Substitutions in an antibody Fv against a MoaF-like protein

The target was a MoaF-like domain-containing protein from Comamonas.

Target sequence: MHYTGALLGREAVIQFPESTAQVRYSVRGDLHWCVTDKNGNVTQGNERLSYLQLSDTLHFLNWIEKTGFTVSQVIDTENGTVKAFWSYADEFSERGHRASMFVDGTFHFV

Starting Fv, with heavy (HC) and light (LC) chains each numbered sequentially: VH: EVQLVQSGAEVKKPGSSVKVSCKASGGIFKYFYASWVRQAPGQGLEWMGGINFSSDTANYAQKFQGRVTITADESTSTAYMELSSLRSEDTAVYYCARWSYLGRELRISWGQGTLVTVSS VL: NFMLTQPHSVSESPGKTVTISCTRSSGIFRSNTAYWYQQRPGSAPTTVIYRNSFRQSGVPDRFSGSIDSSSNSASLTISGLKTEDEADYYCQSFDSSLRGFVFGGGTKLTVL

Modelled complex:
């Protein structure tokens, strides 16, 4: 599967309840992300995407960060929505030492 | 930057109880665990127990089981540790350490410490 | 329950490399279970290494952590030693079956 979808080569903003993400999807299928929290703290990273365009408007993006933080998300470019499943390490969890959450957001191209 | 601020030093009599607070400020994120650690004068660090914020579940070192209670208040971002039936050997600096994700990175932050002196 | 054993003290000259060991008395060091803290005199601890080998943000890259399965030990390595590295260093390990932590006894690092 080649990375051939509407997101490649584009920049976007994703608004989550607690933060704002500026994202850039390279033509090579890499993700560059920069997250600003409510207090103005900025973090950023670079990831290799597993990207599958599901329809003209639905995009399925997945990646695993160096720390094991894992994101699966569906972006709806028609309605400007994001639904994301975040999984992260949690030593106290009885589910393989992982915890997770669903996060909803909004999406728009820059 | 995440800041953890603990309540002030206390002087207690044997047999009484002390409750130490640890409030987080200055960061986004969800703290998912708080740990309490003490250090007697001239000694090393000793884990007392901790609490998982999402499950509100506390676990304690066997040495302190029955004497320590750890609680959390998510609305104020504050964890508490209460130690009862105080003895002179409980004289120590009590630290909180809080585990959270700052963006995508785990951060383990430490409070400044609270001196508890138990003297007759 | 298990114990973590550290050397009581180590010393080395500025610019050199030191390794502080942390050996587990029972069970095996698993992935993501070793933590390292620095405590300077009169100060609260600070986090150096989490989950075996990740440096906490702001920690110089001359600090590194590792696990050695053959000796069932974790190690903190400090290269290019500076006088400000003089401190006590504590290892800690999490036991998921007991849902608890154990600290090592601490190692006093002297930089001569």
């Amino acid at each position: 599967m080649h990375y051939t979808g509407a997101l490649l080569g584009r920049e976007a903003v994703i608004q989550f309840p607690e933060s704002t993400a500026q994202v850039r999807y390279s033509v090579r299928g890499d993700l560059h992300w920069c997250v600003t929290d409510k207090n103005g703290n900025v973090t950023q990273g670079n990831e290799r995407l597993s990207y599958l365009q599901l329809s003209d408007t639905l995009h399925f993006l997945n990646w695993i960060e160096k720390t094991g933080f894992t994101v699966s998300q569906v972006i709806d470019t028609e309605n400007g929505t994001v639904k994301a499943f975040w999984s992260y390490a949690d030593e106290f969890s009885e589910r393989g030492h992982r915890a997770s959450m669903f996060v909803d957001g909004t999406f728009h191209f820059v | 930057e995440v800041q953890l601020v603990q309540s002030g030093a206390e002087v207690k009599k044997p047999g009484s109880s002390v409750k130490v607070s640890c409030k987080a400020s200055g960061g986004i994120f969800k703290y998912f665990y708080a740990s309490w650690v003490r250090q007697a004068p001239g000694q090393g660090l000793e884990w007392m127990g901790g609490i998982n914020f999402s499950s509100d579940t506390a676990n304690y070192a066997q040495k302190f089981q029955g004497r320590v209670t750890i609680t959390a208040d998510e609305s104020t971002s504050t964890a508490y540790m209460e130690l009862s039936s105080l003895r002179s050997e409980d004289t120590a600096v009590y630290y909180c350490a809080r585990w959270s994700y700052l963006g995508r990175e785990l951060r383990i932050s430490w409070g400044q410490g609270t001196l508890v002196t138990v003297s007759s | 329950n298990f114990m973590l054993t550290q050397p009581h003290s180590v010393s080395e000259s500025p610019g050199k490399t030191v390794t502080i060991s942390c050996t587990r008395s029972s069970g095996i060091f698993r992935s993501n279970t070793a933590y390292w803290y620095q405590q300077r005199p009169g100060s609260a601890p600070t986090t150096v290494i989490y989950r075996n080998s990740f440096r906490q943000s702001g920690v110089p890259d001359r600090f590194s952590g590792s696990i050695d399965s053959s000796s069932n030990s974790a190690s903190l390595t400090i290269s290019g030693l500076k006088t400000e590295d003089e401190a006590d260093y504590y290892c800690q390990s999490f036991d998921s079956s007991l849902r608890g932590f154990v600290f090592g006894g601490g190692t006093k690092l002297t930089v001569l």

All structures and binding effects described here were computed, and none was measured in an experiment.

The first step, HC N52G, left computed binding essentially unchanged. HC Asn52 had only grazed the target's Asp90 and Phe92, and glycine made no lasting contact, so there was apparently little to lose. The starting Fv remained the working design.

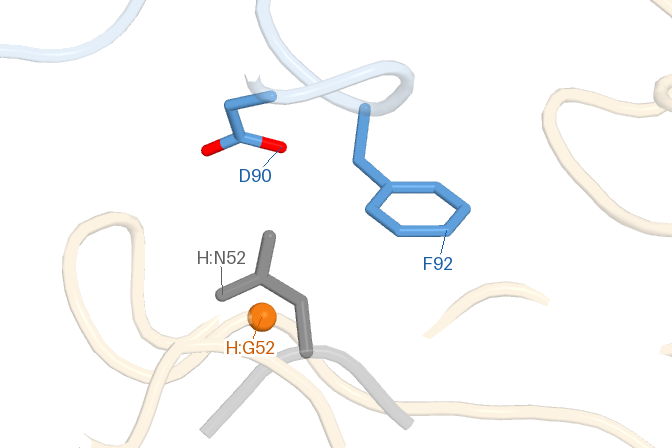
HC N52G beside target Asp90 and Phe92, with the old side chain in gray, the new in orange and target residues in blue. Here and below, any dashes link polar atoms that lie close in one sampled model; the description keeps to bonds found in a majority of the models.

With HC R104K, computed binding went down, and the substitution was dropped. HC Arg104, in CDR-H3, had rested against the target's Trp33, Glu65 and Phe69 and formed a salt bridge with Glu65. The lysine variant could not be placed reliably. Lysine keeps the charge but lacks the flat guanidinium group, which suggests that charge alone was insufficient on this partly aromatic surface.

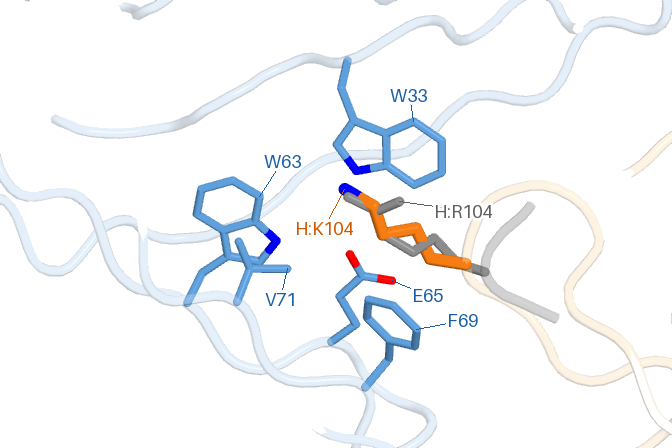
HC R104K with target Trp33, Glu65 and Phe69.

The predicted effect of HC F32N was neutral. HC Phe32, in CDR-H1, had lain against target Asp90, whereas asparagine found no consistent partner. The Fv shifted and HC Tyr101 came to touch Asp90, perhaps offsetting the loss. The working design kept phenylalanine.

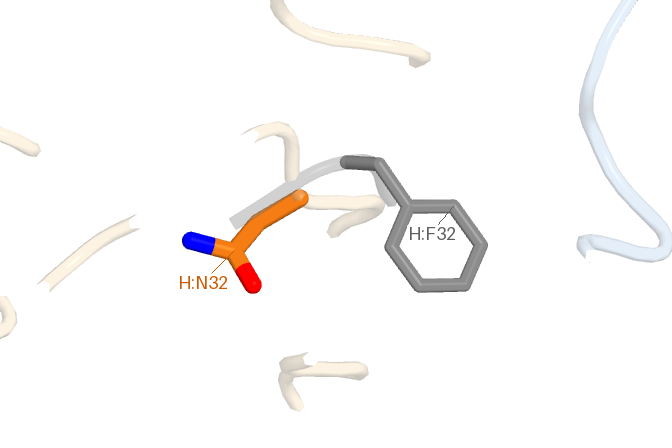
HC F32N, with the earlier binder superimposed on the new pose.

HC R104F made the Fv neither more nor less likely to bind, by the model. Phenylalanine gave up the salt bridge but still met the target's Trp33, Glu65 and Phe69, and also reached Trp63, Val71 and Trp86. Elsewhere, HC Phe32 picked up target Tyr88, and HC Leu102 target Asp37. Broader packing may have paid for the missing charge. Taken with the lysine result, this pointed to a flat group as the useful feature here. Arginine was retained.

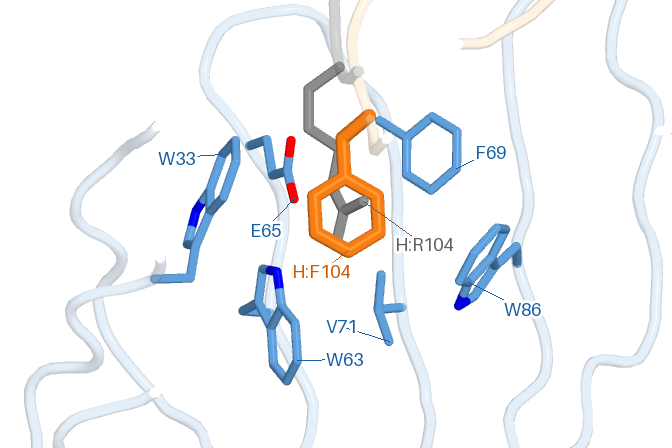
HC R104F among target Trp33, Trp63, Glu65, Phe69, Val71 and Trp86.

The next step combined LC Y35K and LC R99K, and computed binding stayed about level. At LC position 35, a hydrogen bond to target Glu91 became a salt bridge, but LC Arg51 lost its own bridge to that glutamate and LC Phe94 stopped touching it. LC Lys99 did not maintain the arginine's packing or salt bridge with target Glu94. Meanwhile, HC Phe29 settled against the target's Trp86, Tyr88 and Met101. Gains and losses may have cancelled, and neither substitution was carried forward.

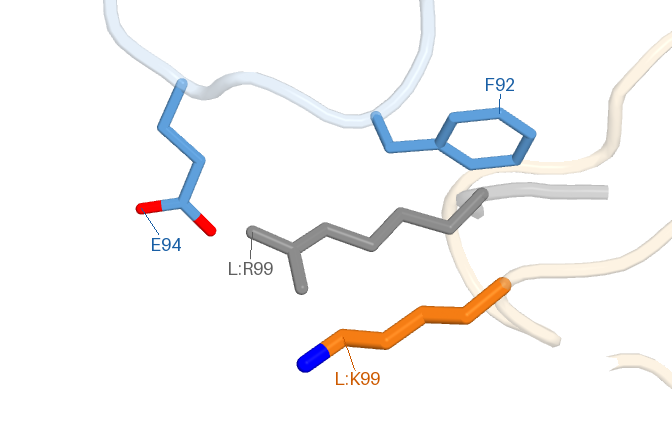
LC R99K near target Phe92 and Glu94.

HC G27N had no appreciable predicted effect and was set aside. HC Gly27 had skimmed the target's Asn39 and Asn41, and the new side chain merely brushed Asn39, as might be expected at the rim of an interface.

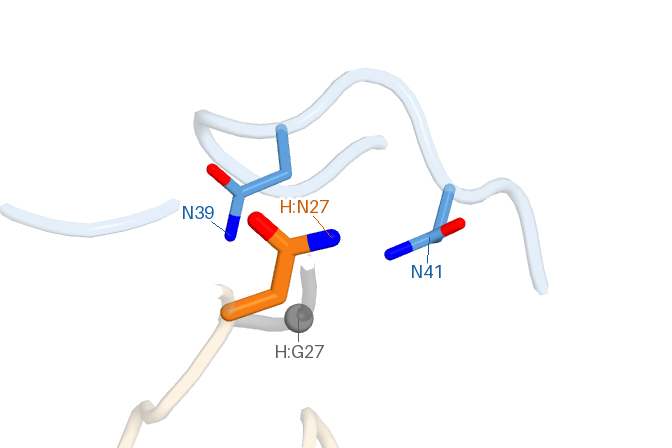
HC G27N beside target Asn39 and Asn41.

After HC N52V, the Fv was less likely to bind, by the model. Asparagine had lightly touched target Asp90 and Phe92, but the valine variant gave no dependable pose for comparison. Since glycine had been tolerated, losing the amide was an unlikely cause, and the contacts left the result unexplained. Asparagine stayed.

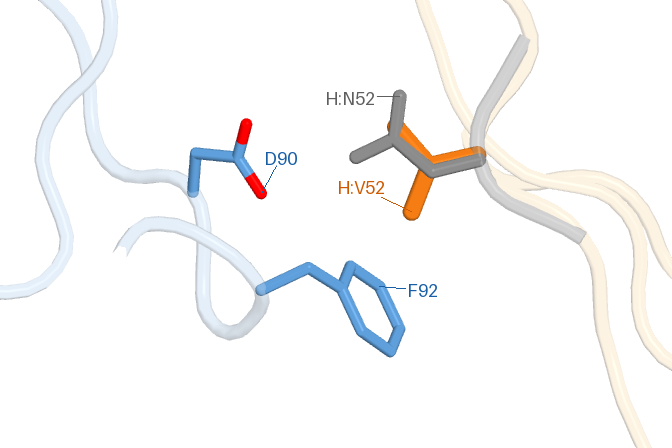
HC N52V overlaid on the earlier design's pose, with target Asp90 and Phe92.

Computed binding went up with HC K30I. HC Lys30, in CDR-H1, had scarcely reached target Met101, whereas isoleucine nestled against Phe69, Tyr88 and Met101. These aromatic and sulfur-containing side chains form a largely nonpolar patch on the target's strands. Isoleucine could plausibly cover it without the cost of stripping water from a charged group. This variant became the working design.

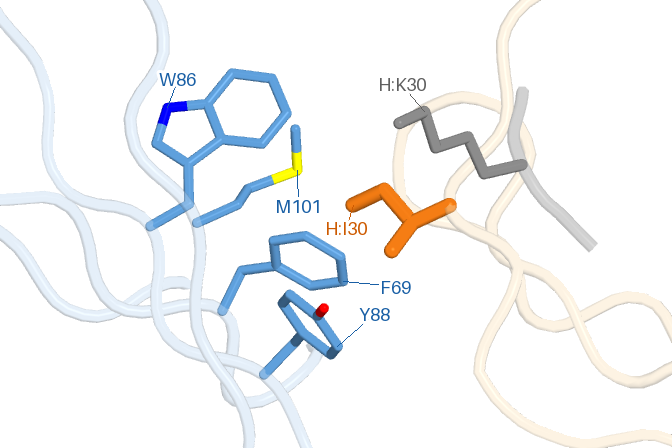
HC K30I with target Phe69, Trp86, Tyr88 and Met101.

Pairing HC I30R with HC W99Q had a strongly negative predicted effect. In the working design, HC Ile30 covered the nonpolar patch and HC Trp99, in CDR-H3, leaned on target Phe92. The variant had no trustworthy placement. Both substitutions exchanged a hydrophobic side chain for a polar or charged one, a likely source of trouble, but their shares could not be separated. Both were discarded.

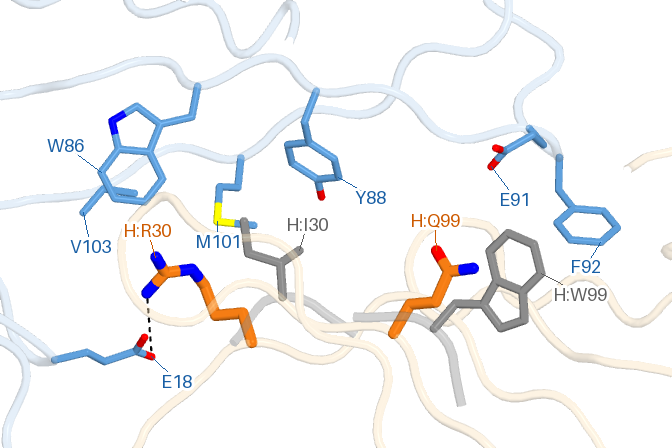
HC I30R and HC W99Q, with target residues including Tyr88, Phe92 and Met101.

HC Y101W lowered computed binding. HC Tyr101, in CDR-H3, had fitted against target Phe69 and Tyr88 while hydrogen bonding to the backbone of Ala89. With tryptophan, the arrangement of the complex became uncertain. Its bulkier ring system lacks tyrosine's hydroxyl and may have been unable to provide the same packing and hydrogen bond together. Tyrosine was kept.

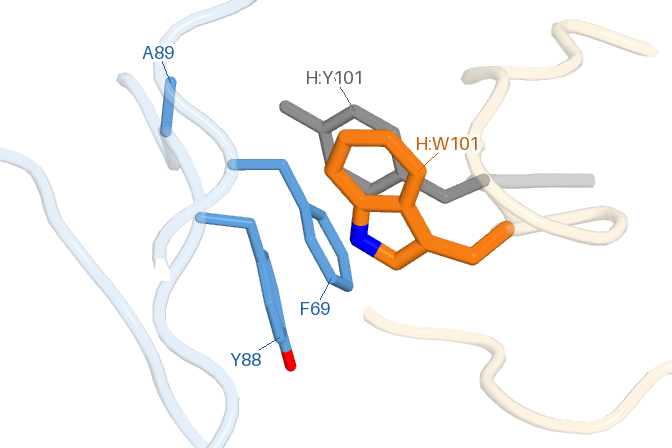
HC Y101W with target Phe69, Tyr88 and Ala89.

When HC F32R and HC N52F were introduced together, the Fv was far less likely to bind, by the model. In the working design, HC Phe32 touched target Asp90 and Phe92, while HC Asn52 now hydrogen bonded to Asp90 and lay against Phe92. No reliable complex emerged for the variant, even though arginine might have seemed a natural partner for the aspartate. Crowding along this target loop was one possibility, but neither substitution could be blamed individually, and neither was kept.

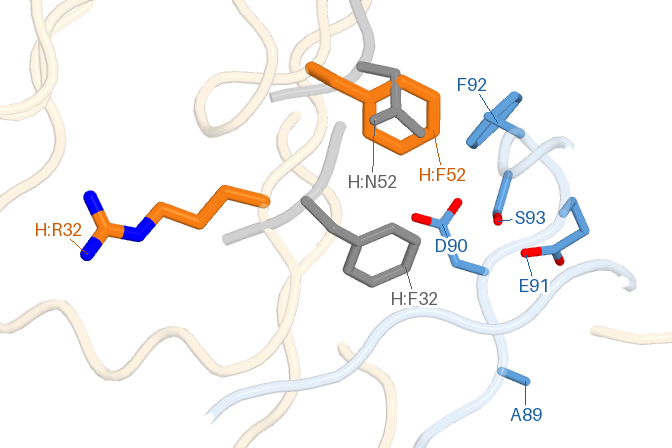
HC F32R and HC N52F overlaid on the earlier design's pose, beside target Ala89 through Ser93.

Computed binding hardly moved with HC G103N. The glycine, in CDR-H3, had been in marginal contact with target Phe69. Asparagine instead met target Thr43, while HC Asn52 lost its hydrogen bond to target Asp90. The exchange appeared roughly even, and the working design was unaltered.

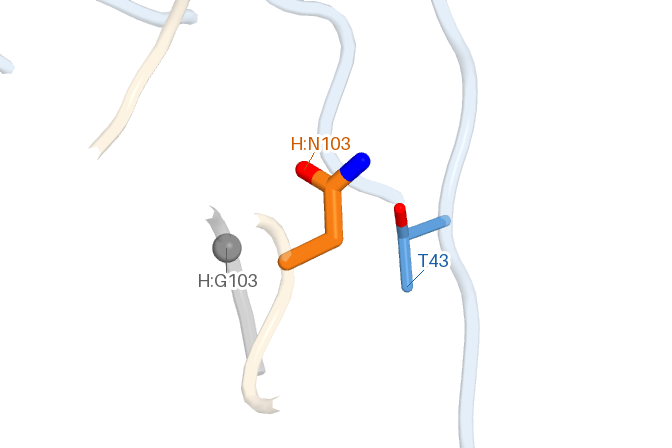
HC G103N beside target Thr43.

The predicted effect of HC F29A was positive. Neither phenylalanine nor alanine at this CDR-H1 position held a persistent contact with the target. Elsewhere, HC Arg104 gained packing against target Thr67 and lost it against Glu65, and HC Asn52 came away from target Phe92. These contacts did not clearly explain the gain, although an indirect effect on loop shape was possible. Alanine joined HC Ile30 in the working design.

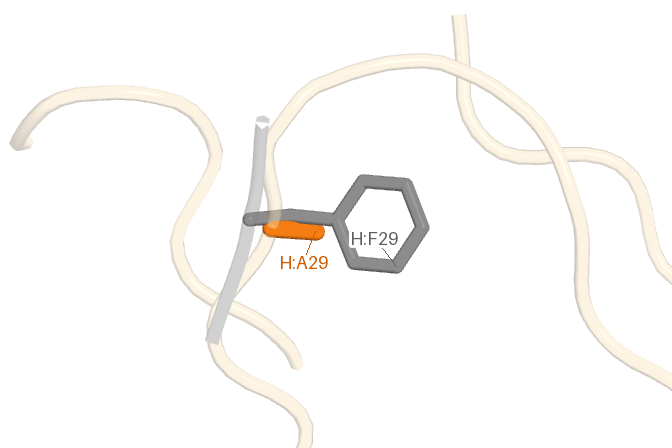
HC F29A, with no target residue near enough to be drawn.

HC F32L together with HC N52I made the Fv more likely to bind, by the model. Leucine preserved the contacts with target Asp90 and Phe92, isoleucine traded the hydrogen bond to Asp90 for packing against Phe92, and HC Arg104 regained its packing against target Glu65. The two aliphatic side chains may have enclosed the Phe92 ring more snugly. However, the similar valine had been unfavorable at HC position 52 in the starting Fv, so the benefit may have depended on exact shape or on neighboring residues. The credit belonged to the pair, and both were carried forward.

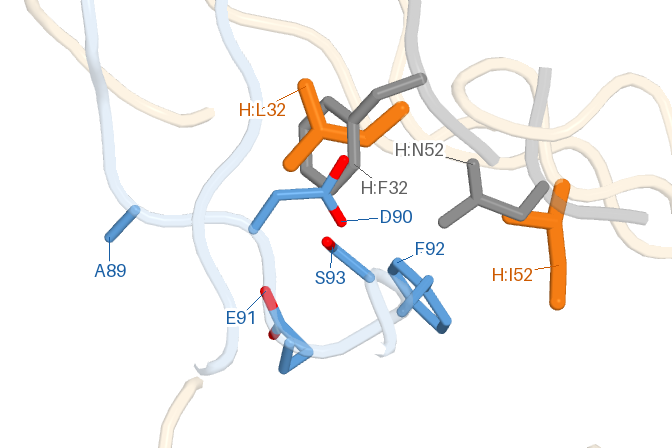
HC F32L and HC N52I beside target Ala89 through Ser93.

The best design overall carried HC F29A, K30I, F32L and N52I, with the LC unchanged. By the model, it was far more likely to bind than the starting Fv, although its interface was predicted with only moderate confidence.

Final design: VH: EVQLVQSGAEVKKPGSSVKVSCKASGGIAIYLYASWVRQAPGQGLEWMGGIIFSSDTANYAQKFQGRVTITADESTSTAYMELSSLRSEDTAVYYCARWSYLGRELRISWGQGTLVTVSS VL: NFMLTQPHSVSESPGKTVTISCTRSSGIFRSNTAYWYQQRPGSAPTTVIYRNSFRQSGVPDRFSGSIDSSSNSASLTISGLKTEDEADYYCQSFDSSLRGFVFGGGTKLTVL

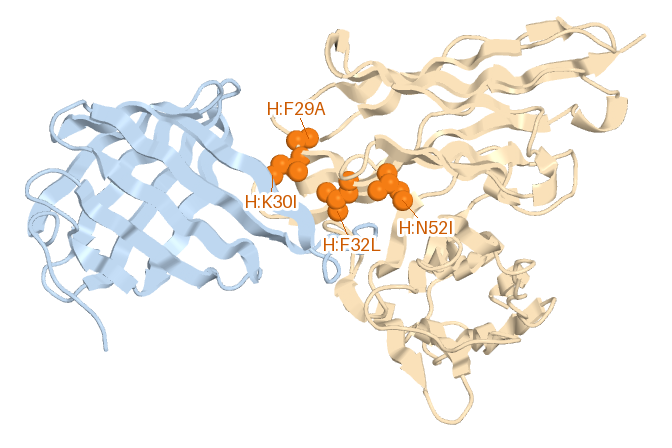
The whole final complex, with the target in pale blue, the binder in pale orange and side chains that differ from the start as orange spheres.

On the target's strands, the predictions favored nonpolar or flat side chains: HC Ile30 over Phe69, Tyr88 and Met101, and HC Tyr101 against Phe69 and Tyr88, with its hydrogen bond to the Ala89 backbone. At HC position 104, near target Trp33 and Glu65, arginine and phenylalanine served about equally.

On the adjoining target loop, they favored a hydrophobic surround for Phe92, supplied by HC Leu32, Tyr33, Ile52 and Trp99 and by LC Phe94 and Phe101. LC Tyr35 and Arg51 gave target Glu91 polar partners, and LC Arg99 paired with target Glu94, though this network tolerated some rearrangement. Just off the interface, alanine was preferred to phenylalanine at HC position 29.

The predictions argued against HC Lys104, HC Trp101 and, in the starting Fv, HC Val52. They weighed most heavily against the pairs HC I30R with W99Q and HC F32R with N52F, each of which put a charge where a hydrophobic side chain had met the target.